Target, the MCM-like protein MJ0961 from Methanocaldococcus jannaschii: RNEELIETLNELGRKKNIIDILSNYLISQIKGYELVKKAIFLQQIKGAFKFLPDGTPLRRDSHILLITDPGIGKSTMLRRIARLFPQNAYASVTTATGGGLTAIVTREATEIGDGWVVKPGVFVRANEGTACIDELTVDKNVMKYILEAMESQTIHVNKGGINVKLPARCAVLAACNPKRGRFDRNLTVIEQIDIPAPLLSRFDLIFPLMDKPNRKSDEEIAEHILNTHIETATKDYKILGAIDIDGITVDEKLLKYYIIYARSCAYIEENQDLYLGEFDETKLIMPYLTDKAKKMIKKYYLEMRKLGEGDNPIPITARQLEAIIRIAEMHAKARLSDKVEDVDAEVAISIIDDCLKQVAYD

Starting nanobody, numbered sequentially along its chain: EVQLVESGGGVVQPGGSLRLSCAASGFTFSDYALYWYRQAAGIERELIASIDTGGDTNYVDSVKGRFTISRDNSENTMYLQMNSLRAEDTGLYYCATDYYDFLTGSEYDYWGQGTLVTVSS

A model of the two together, with the target as the first chain:
């Protein structure tokens, strides 16, 4: 619709490291963790719209679990993402109920008596967005509602003559602490996860974030931040919290536009709600998987299967293959490409491989 | 097993105040929406206040600004603070609860026995 805006977005998409830059901008409050930030940024882009032959939509959302030591900033990350779009939502399991996550059905007074009222829970409010779920491991009964919502992506209410299906097609960004509140370096990561296997298997990406004392890494982070502040202070900008990318000023608004533009595969039609990414799915050009990318992903998956024949506590299934494909699609869309190429496959594999090595072997 | 026990009813003059309590047992209190109903002689039960699991409240117009529903999940108790009582507030006051289990589709409705409130000069 806005030709100047579209030209700016296309120019950004052509930058070689645009995904790294935007992911760091999205979660600038937290030092380091670039791969985690990239994964969360790609999660906001979503995978390709695809359908099974019977018309059933394939899942395009990836689910991310953060398992962190205290003080890393997991709640800060979750709240930042929750505020990114109106369709993103935040809940802490410490204060949530099963109804608060799914749907609350209550009676309320009306002029002619009492009536049933359905109030959407977090998963319904986050439909087509991201549900940010903090303190995941606090209540095992609440975990059952989370598992069901993630599996069905629909909340069915049949009470008091009300029979409705509420869509809950959302990405999940969840966070918790290890069993003992903090990682023990003498134990593997998988030994310290207090989540039942059915729920754990729903997460495409599991990131352990440990508060490791590392003087070299801390010094590098501190120096980078200080240099960034020096460079920012010398620039003639009036917009707080903006960055410059080759003469283009990128602020919160432009970041949101870029994400929506990438979701739609460079399609913005007149009268669409740009912040929600609502669009006619029949007009979208989704990136297709090239033969070279397909071969790379297949090869890695088969290597994962071979490794999983040992004593692997996390099941290696077709879900991991689908997860790699979704992440590769997200990466292709994030660079405004109509093709999932080998570079996209490499990034998706890198993210998955890093997660598996940290959880299974670290 | 599931029990709702109202208390705090009594006789009070017009303009006075009463605080009703509903003590609950036999279920996970924080998962349930809670209600106060009243029944005047010769009239059907009327929903007068509700509070959901998130703490949102709703009132019938005749009690707005005078009655306050609240819940204390740590004590498994719901309250109704009734101020500026009127003769037409006389009746039997019931606490009630319901729950919809999204996983099973099951419904649960429970009622107390009621506590009498009389507003007379």

Every structure and outcome here reflects how a prediction model sees the interface, and none comes from an experiment.

## Round 1: A33T, D61K

The binder's A33, in CDR1, rests against target T106, while framework D61 has no lasting contact with the target. Computed for A33T with D61K: essentially unaltered binding. T33 meets the same target threonine, and K61 finds no partner. The starting sequence remains the working design.

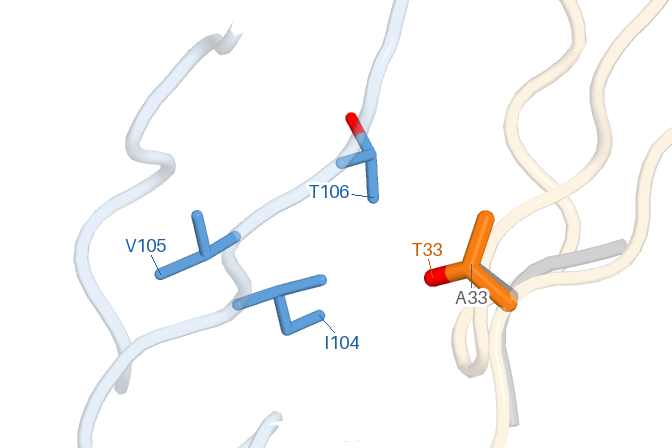
A33T beside target I104, V105 and T106, with the old side chain in gray, the new one in orange and target residues in blue. In every panel, a dashed line is a polar contact in that particular model; a bond that most other predictions lack is treated as absent in the text.

## Round 2: A33T

The alanine facing target T106 now changes alone. The predicted interaction between the target and the A33T variant benefits, and the mutation is kept. T33 still touches target T106, although binder S50 loses its hydrogen bond to the backbone of target R107. The larger, branched side chain may fill the space better. D61K apparently offsets this gain in round 1, for reasons the contacts do not show.

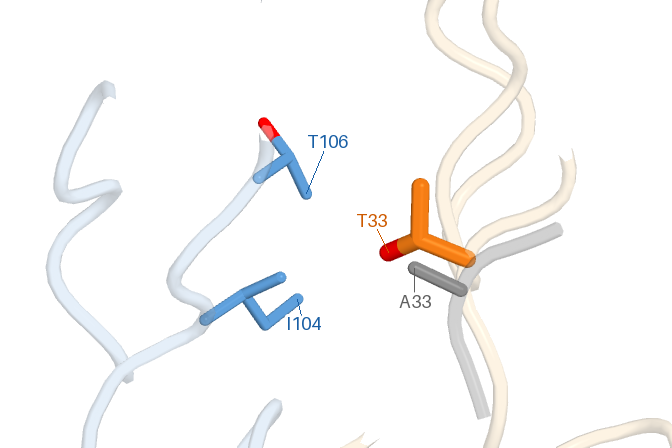
A33T with target I104 and T106.

## Round 3: D31S, T33S

In CDR1, D31 grazes target T97 and T33 lies against target T106. D31S with T33S is predicted to render the binder neither more nor less potent at binding. S31 has no regular partner, S33 retains the contact with target T106, and binder S50 regains its backbone hydrogen bond. That bond might compensate for the missing methyl group. Neither mutation is kept.

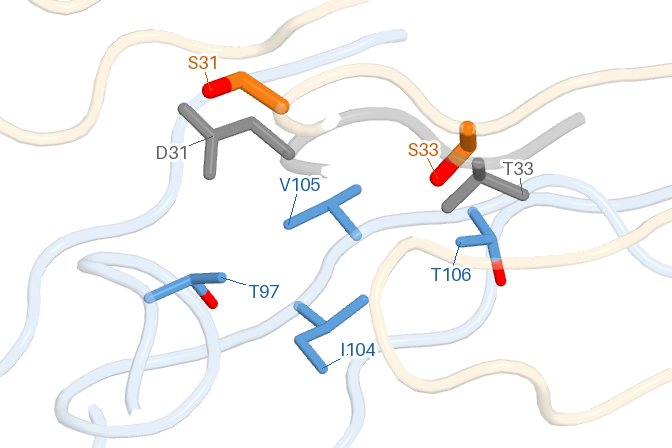
T33S and D31S with target T97, I104, V105 and T106.

## Round 4: D31S, D98E

D31S again replaces the aspartate brushing target T97. D98, in CDR3, sits against target W116 and forms a salt bridge with target K159. The pair leaves the binder's modelled hold far looser than the working design's, and is dropped. The variant cannot be placed reliably on the target. Since D31S is tolerated in round 3, suspicion falls on D98E, which preserves the charge but may be too long to fit beside the tryptophan.

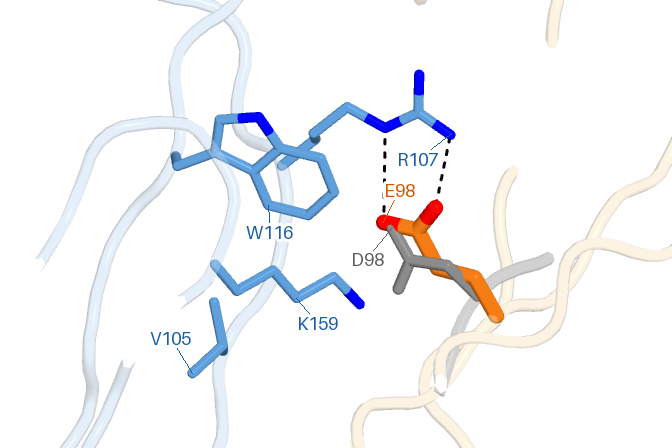
D98E with target V105, R107, W116 and K159.

## Round 5: L103P

L103, in CDR3, lies across the target's helical residues K144, Y145 and E148. Computed for L103P: much weaker binding, with no dependable binding geometry. Proline probably removes the leucine's nonpolar cover over the helix, and its ring may also distort the loop backbone. Leucine stays.

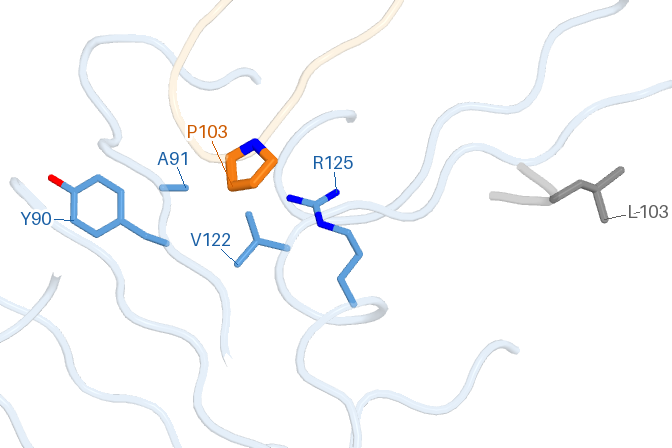
L103P, with the old binder overlaid on the new pose, near target Y90, A91, V122 and R125.

## Round 6: S106R

The binder's S106, in CDR3, makes no persistent contact with the target. The interaction between the target and the S106R variant is predicted to benefit, so R106 joins T33 in the working design. The arginine has no stable partner either, leaving the gain unexplained by contacts. An indirect effect on the charge or shape of this acidic loop is possible.

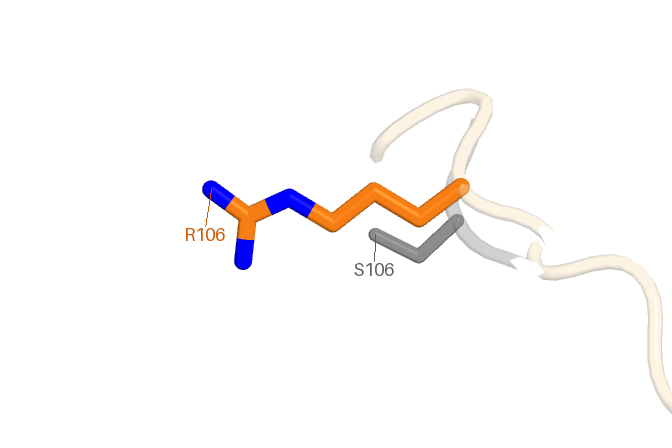
S106R, with no target residue near enough to draw.

## Round 7: Y100L

Y100, in CDR3, nestles against target strand residues V105, V157, N158 and K159 and hydrogen-bonds to the backbone of H156 and N158. Y100L is expected to render the binder far less potent at binding, and is discarded. No trustworthy pose emerges. Leucine is hydrophobic but lacks tyrosine's flat ring and hydroxyl, which suggests that this site needs more than a nonpolar side chain.

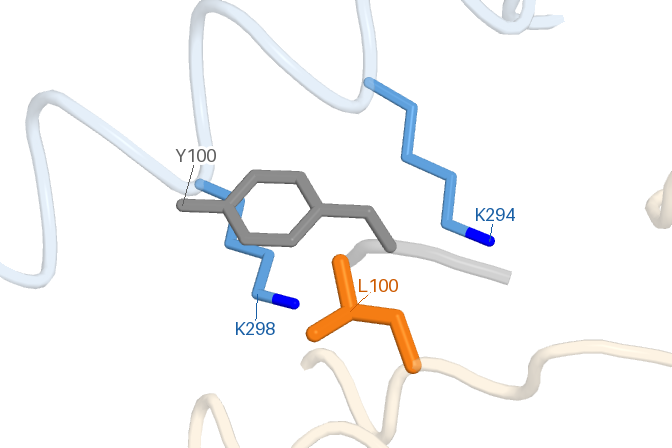
Y100L, with the old binder overlaid on the new pose, near target K294 and K298.

## Round 8: S30R, T33Q, R106S, Y110H

Binder S30 skims target T97 and T33 contacts target T106, while R106 and Y110 in CDR3 have no settled partners. Together, the four mutations leave the predicted hold much looser, and the working design stands. The pose is too uncertain to read contacts from. R106S undoes the gain of round 6, but earlier designs dock with serine there, so that reversal is unlikely to be the whole cause.

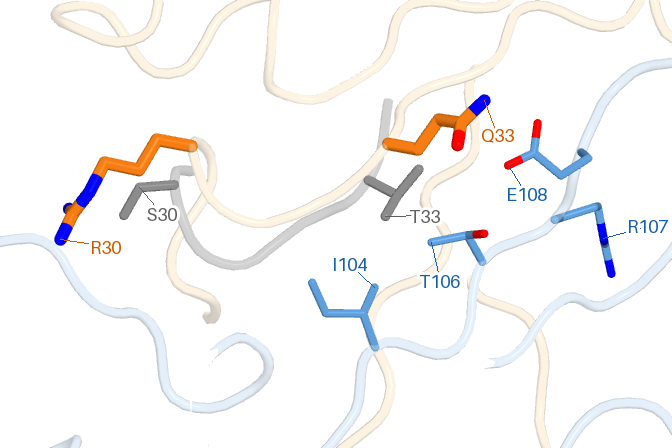
T33Q and S30R with target I104, T106, R107 and E108.

## Round 9: T33Q, G54Y, D61K, F102W, R106T

Binder T33 touches target T106, and F102 in CDR3 sits among target T102, E148 and I155. The binder's G54 (CDR2), D61 and R106 make no sustained contact. Computed for this combination: tighter binding. All five mutations enter the working design.

Y54 now lies against target G100, I104 and K119 and hydrogen-bonds to the G100 backbone. W102 keeps the phenylalanine's partners, reaches target Y145 and hydrogen-bonds to target T102. Q33 stays on target T106, while binder K61 and T106 remain unengaged. Elsewhere, binder Y35 gains a hydrogen bond to target T106, D52 meets target I104, and D56 forms a salt bridge with target K119, while D98 loses its bridge to target K159.

The two new aromatics are plausible contributors, since each adds both surface and a hydrogen bond, but this round isolates neither.

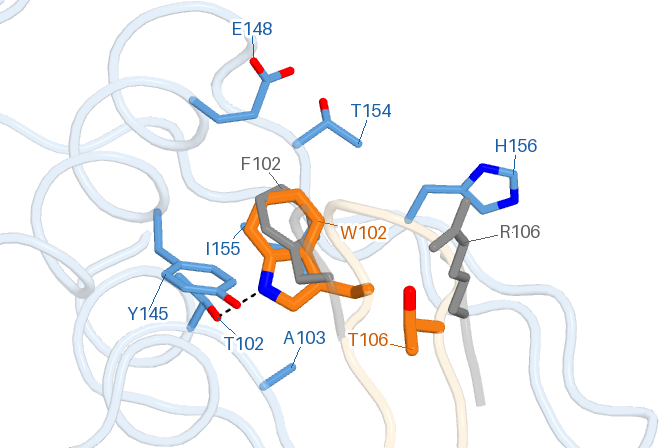
F102W and R106T, with target residues including T102, Y145, E148 and I155.

## Round 10: S30R, Y99H, T106S

Binder S30 only brushes target T97, Y99 in CDR3 grazes target Y145 and K159, and binder T106 has no consistent contact. The modelled interaction between the target and this variant is largely unaffected, so nothing is carried forward.

R30 leans on target T97 and forms a salt bridge with target D139, while H99 and S106 engage nothing steadily. Binder Y37 gains hydrogen bonds to target R107 and D114, and D98 pairs with target R107. These polar contacts may do little more than repay the cost of shedding water, or the other mutations may cancel them.

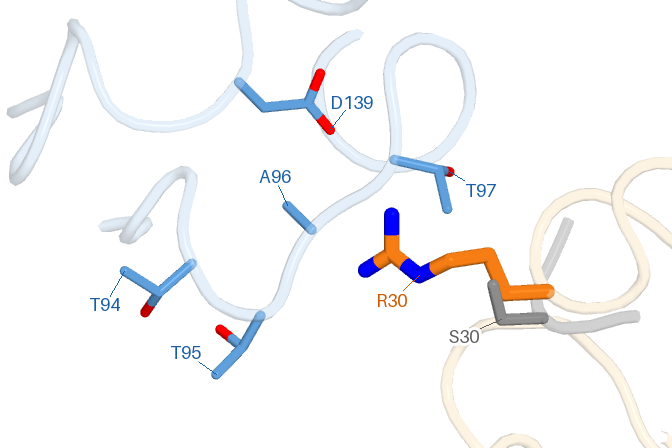
S30R with target T94, T95, A96, T97 and D139.

## Round 11: Q33T, T53Q, W102F

Binder Q33 rests on target T106, and T53 in CDR2 lightly touches target I104. W102 hydrogen-bonds to target T102 and also contacts Y145, E148 and I155. The three mutations are predicted to render the binder less potent at binding, and are dropped.

T33 keeps its predecessor's contact, and Q53 reaches target T97 and I104, hydrogen-bonding to the threonine. F102, however, shifts onto target A103, V105 and V157. Binder Y35 and S50 lose hydrogen bonds and D52 leaves target I104, though Y37 and D98 gain polar contacts. Losing the tryptophan's grip on the helical residues is a likely cause, but the other mutations may contribute.

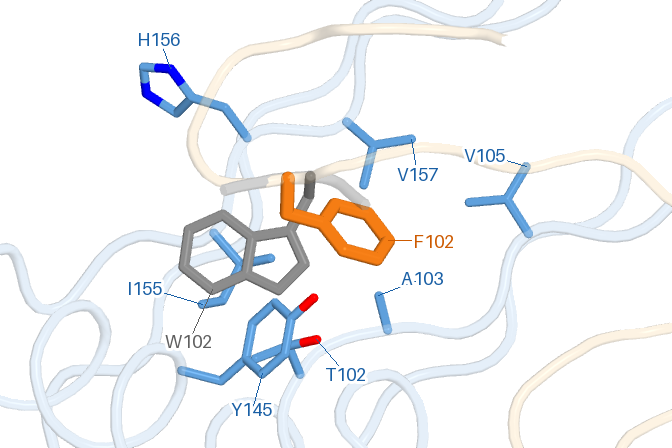
W102F, with target residues including T102, A103, V105, Y145 and V157.

## Round 12: S30R, D109E

Binder S30 makes glancing contact with target T97, and D109 in CDR3 has no regular partner. S30R with D109E leaves the predicted hold about as it was. R30 now hydrogen-bonds to the backbone of target T94, E109 stays unengaged, and binder Y37 bonds to target R107. The arginine's partners differ from those in round 10, suggesting a mobile side chain at the rim. Neither mutation is kept.

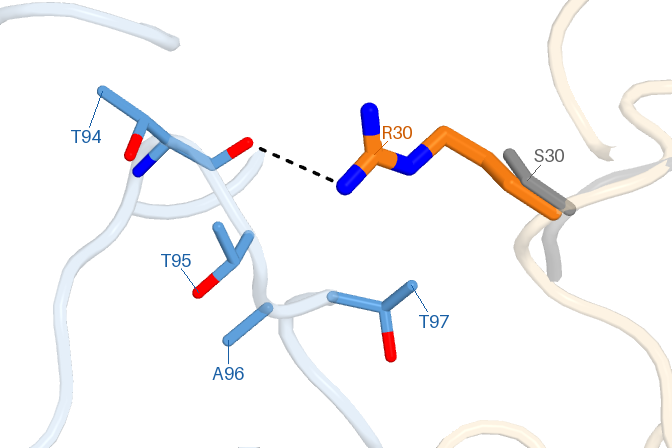
S30R with target T94, T95, A96 and T97.

## Round 13: W102F

Only W102 changes, the binder residue that hydrogen-bonds to target T102 and lies against T102, Y145, E148 and I155. Computed for W102F: weaker binding, so tryptophan stays.

F102 touches the same residues but lacks the indole NH, and the hydrogen bond disappears. Binder Y100 loses contact with target V105, D101 no longer rests against target Y145, and Y54 moves its backbone bond from target G100 to G99. The restored salt bridge from D98 to target K159 does not make up the difference. This single mutation shows that tryptophan contributes to the prediction, probably through its hydrogen bond and a larger ring that helps seat CDR3.

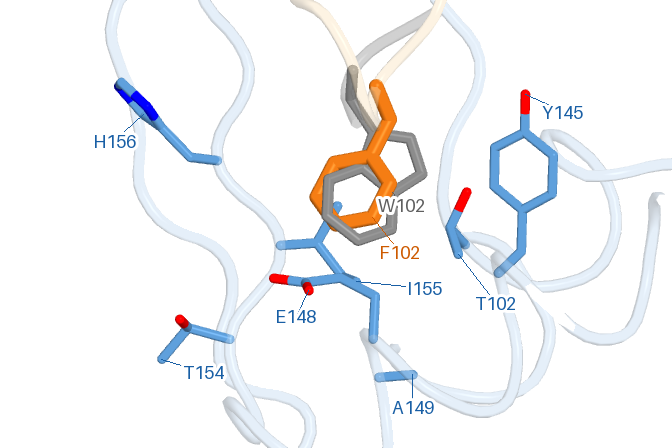
W102F, with target residues including T102, Y145, E148 and I155.

## Round 14: D109E

The binder's D109, which has no lasting target contact, is lengthened by one methylene. The computed interaction between the target and the D109E variant is essentially unaffected. E109 finds no partner either, as seems reasonable for a charge-preserving change outside the contact surface. The working design is unchanged.

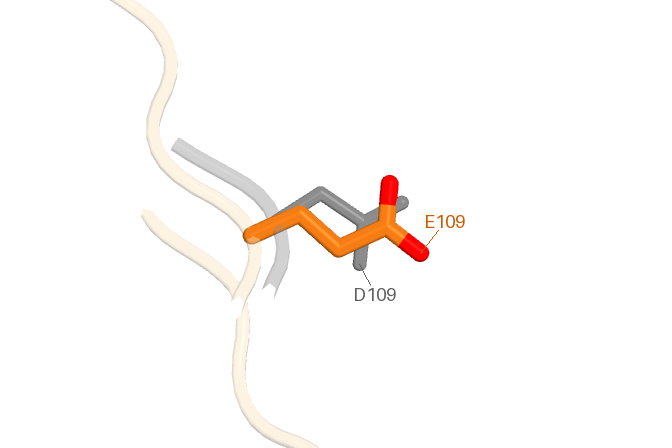
D109E, with no target residue close enough to show.

## The resulting design

The best design is the one from round 9, which differs from the start by A33Q, G54Y, D61K, F102W and S106T. Its predicted binding is far better than the starting nanobody's, though the interface is modelled with only moderate confidence.

Its sequence: EVQLVESGGGVVQPGGSLRLSCAASGFTFSDYQLYWYRQAAGIERELIASIDTYGDTNYVKSVKGRFTISRDNSENTMYLQMNSLRAEDTGLYYCATDYYDWLTGTEYDYWGQGTLVTVSS

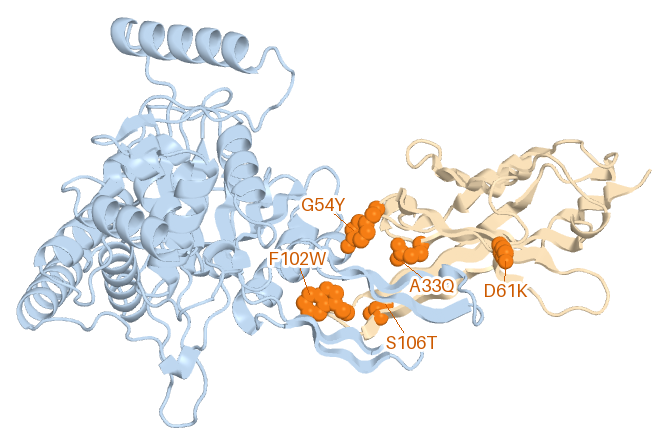
The whole final complex, with the target in pale blue, the binder in pale orange and side chains that differ from the start as orange spheres.

## What this target wants from a binder

The predictions favor large CDR3 side chains spanning the target's strands and helices. Binder position 100 prefers tyrosine to leucine against target V105 and V157 to K159. Position 102 prefers tryptophan to phenylalanine, covering target Y145, E148 and I155 while hydrogen-bonding to T102. Leucine suits position 103 on the helix, and a short aspartate appears to suit position 98 beside target W116.

In CDR2, the favored design places Y54 against target G100 and I104, with D52 and D56 pairing with target K119, although the tyrosine is never tested alone. Binder Y35, L47, S50 and N58 hold the target strand from T106 to A109 and are never varied. At binder position 33, threonine improves on alanine, and serine and glutamine maintain the same contact.

The predictions argue against proline at 103, losing the aromatic ring at 100, shrinking it at 102 and, probably, lengthening the acid at 98. Variants that add polar contacts through R30 or Q53 bring no net predicted gain, so preserving the fit of the CDR3 aromatics appears to matter more than adding bonds around them.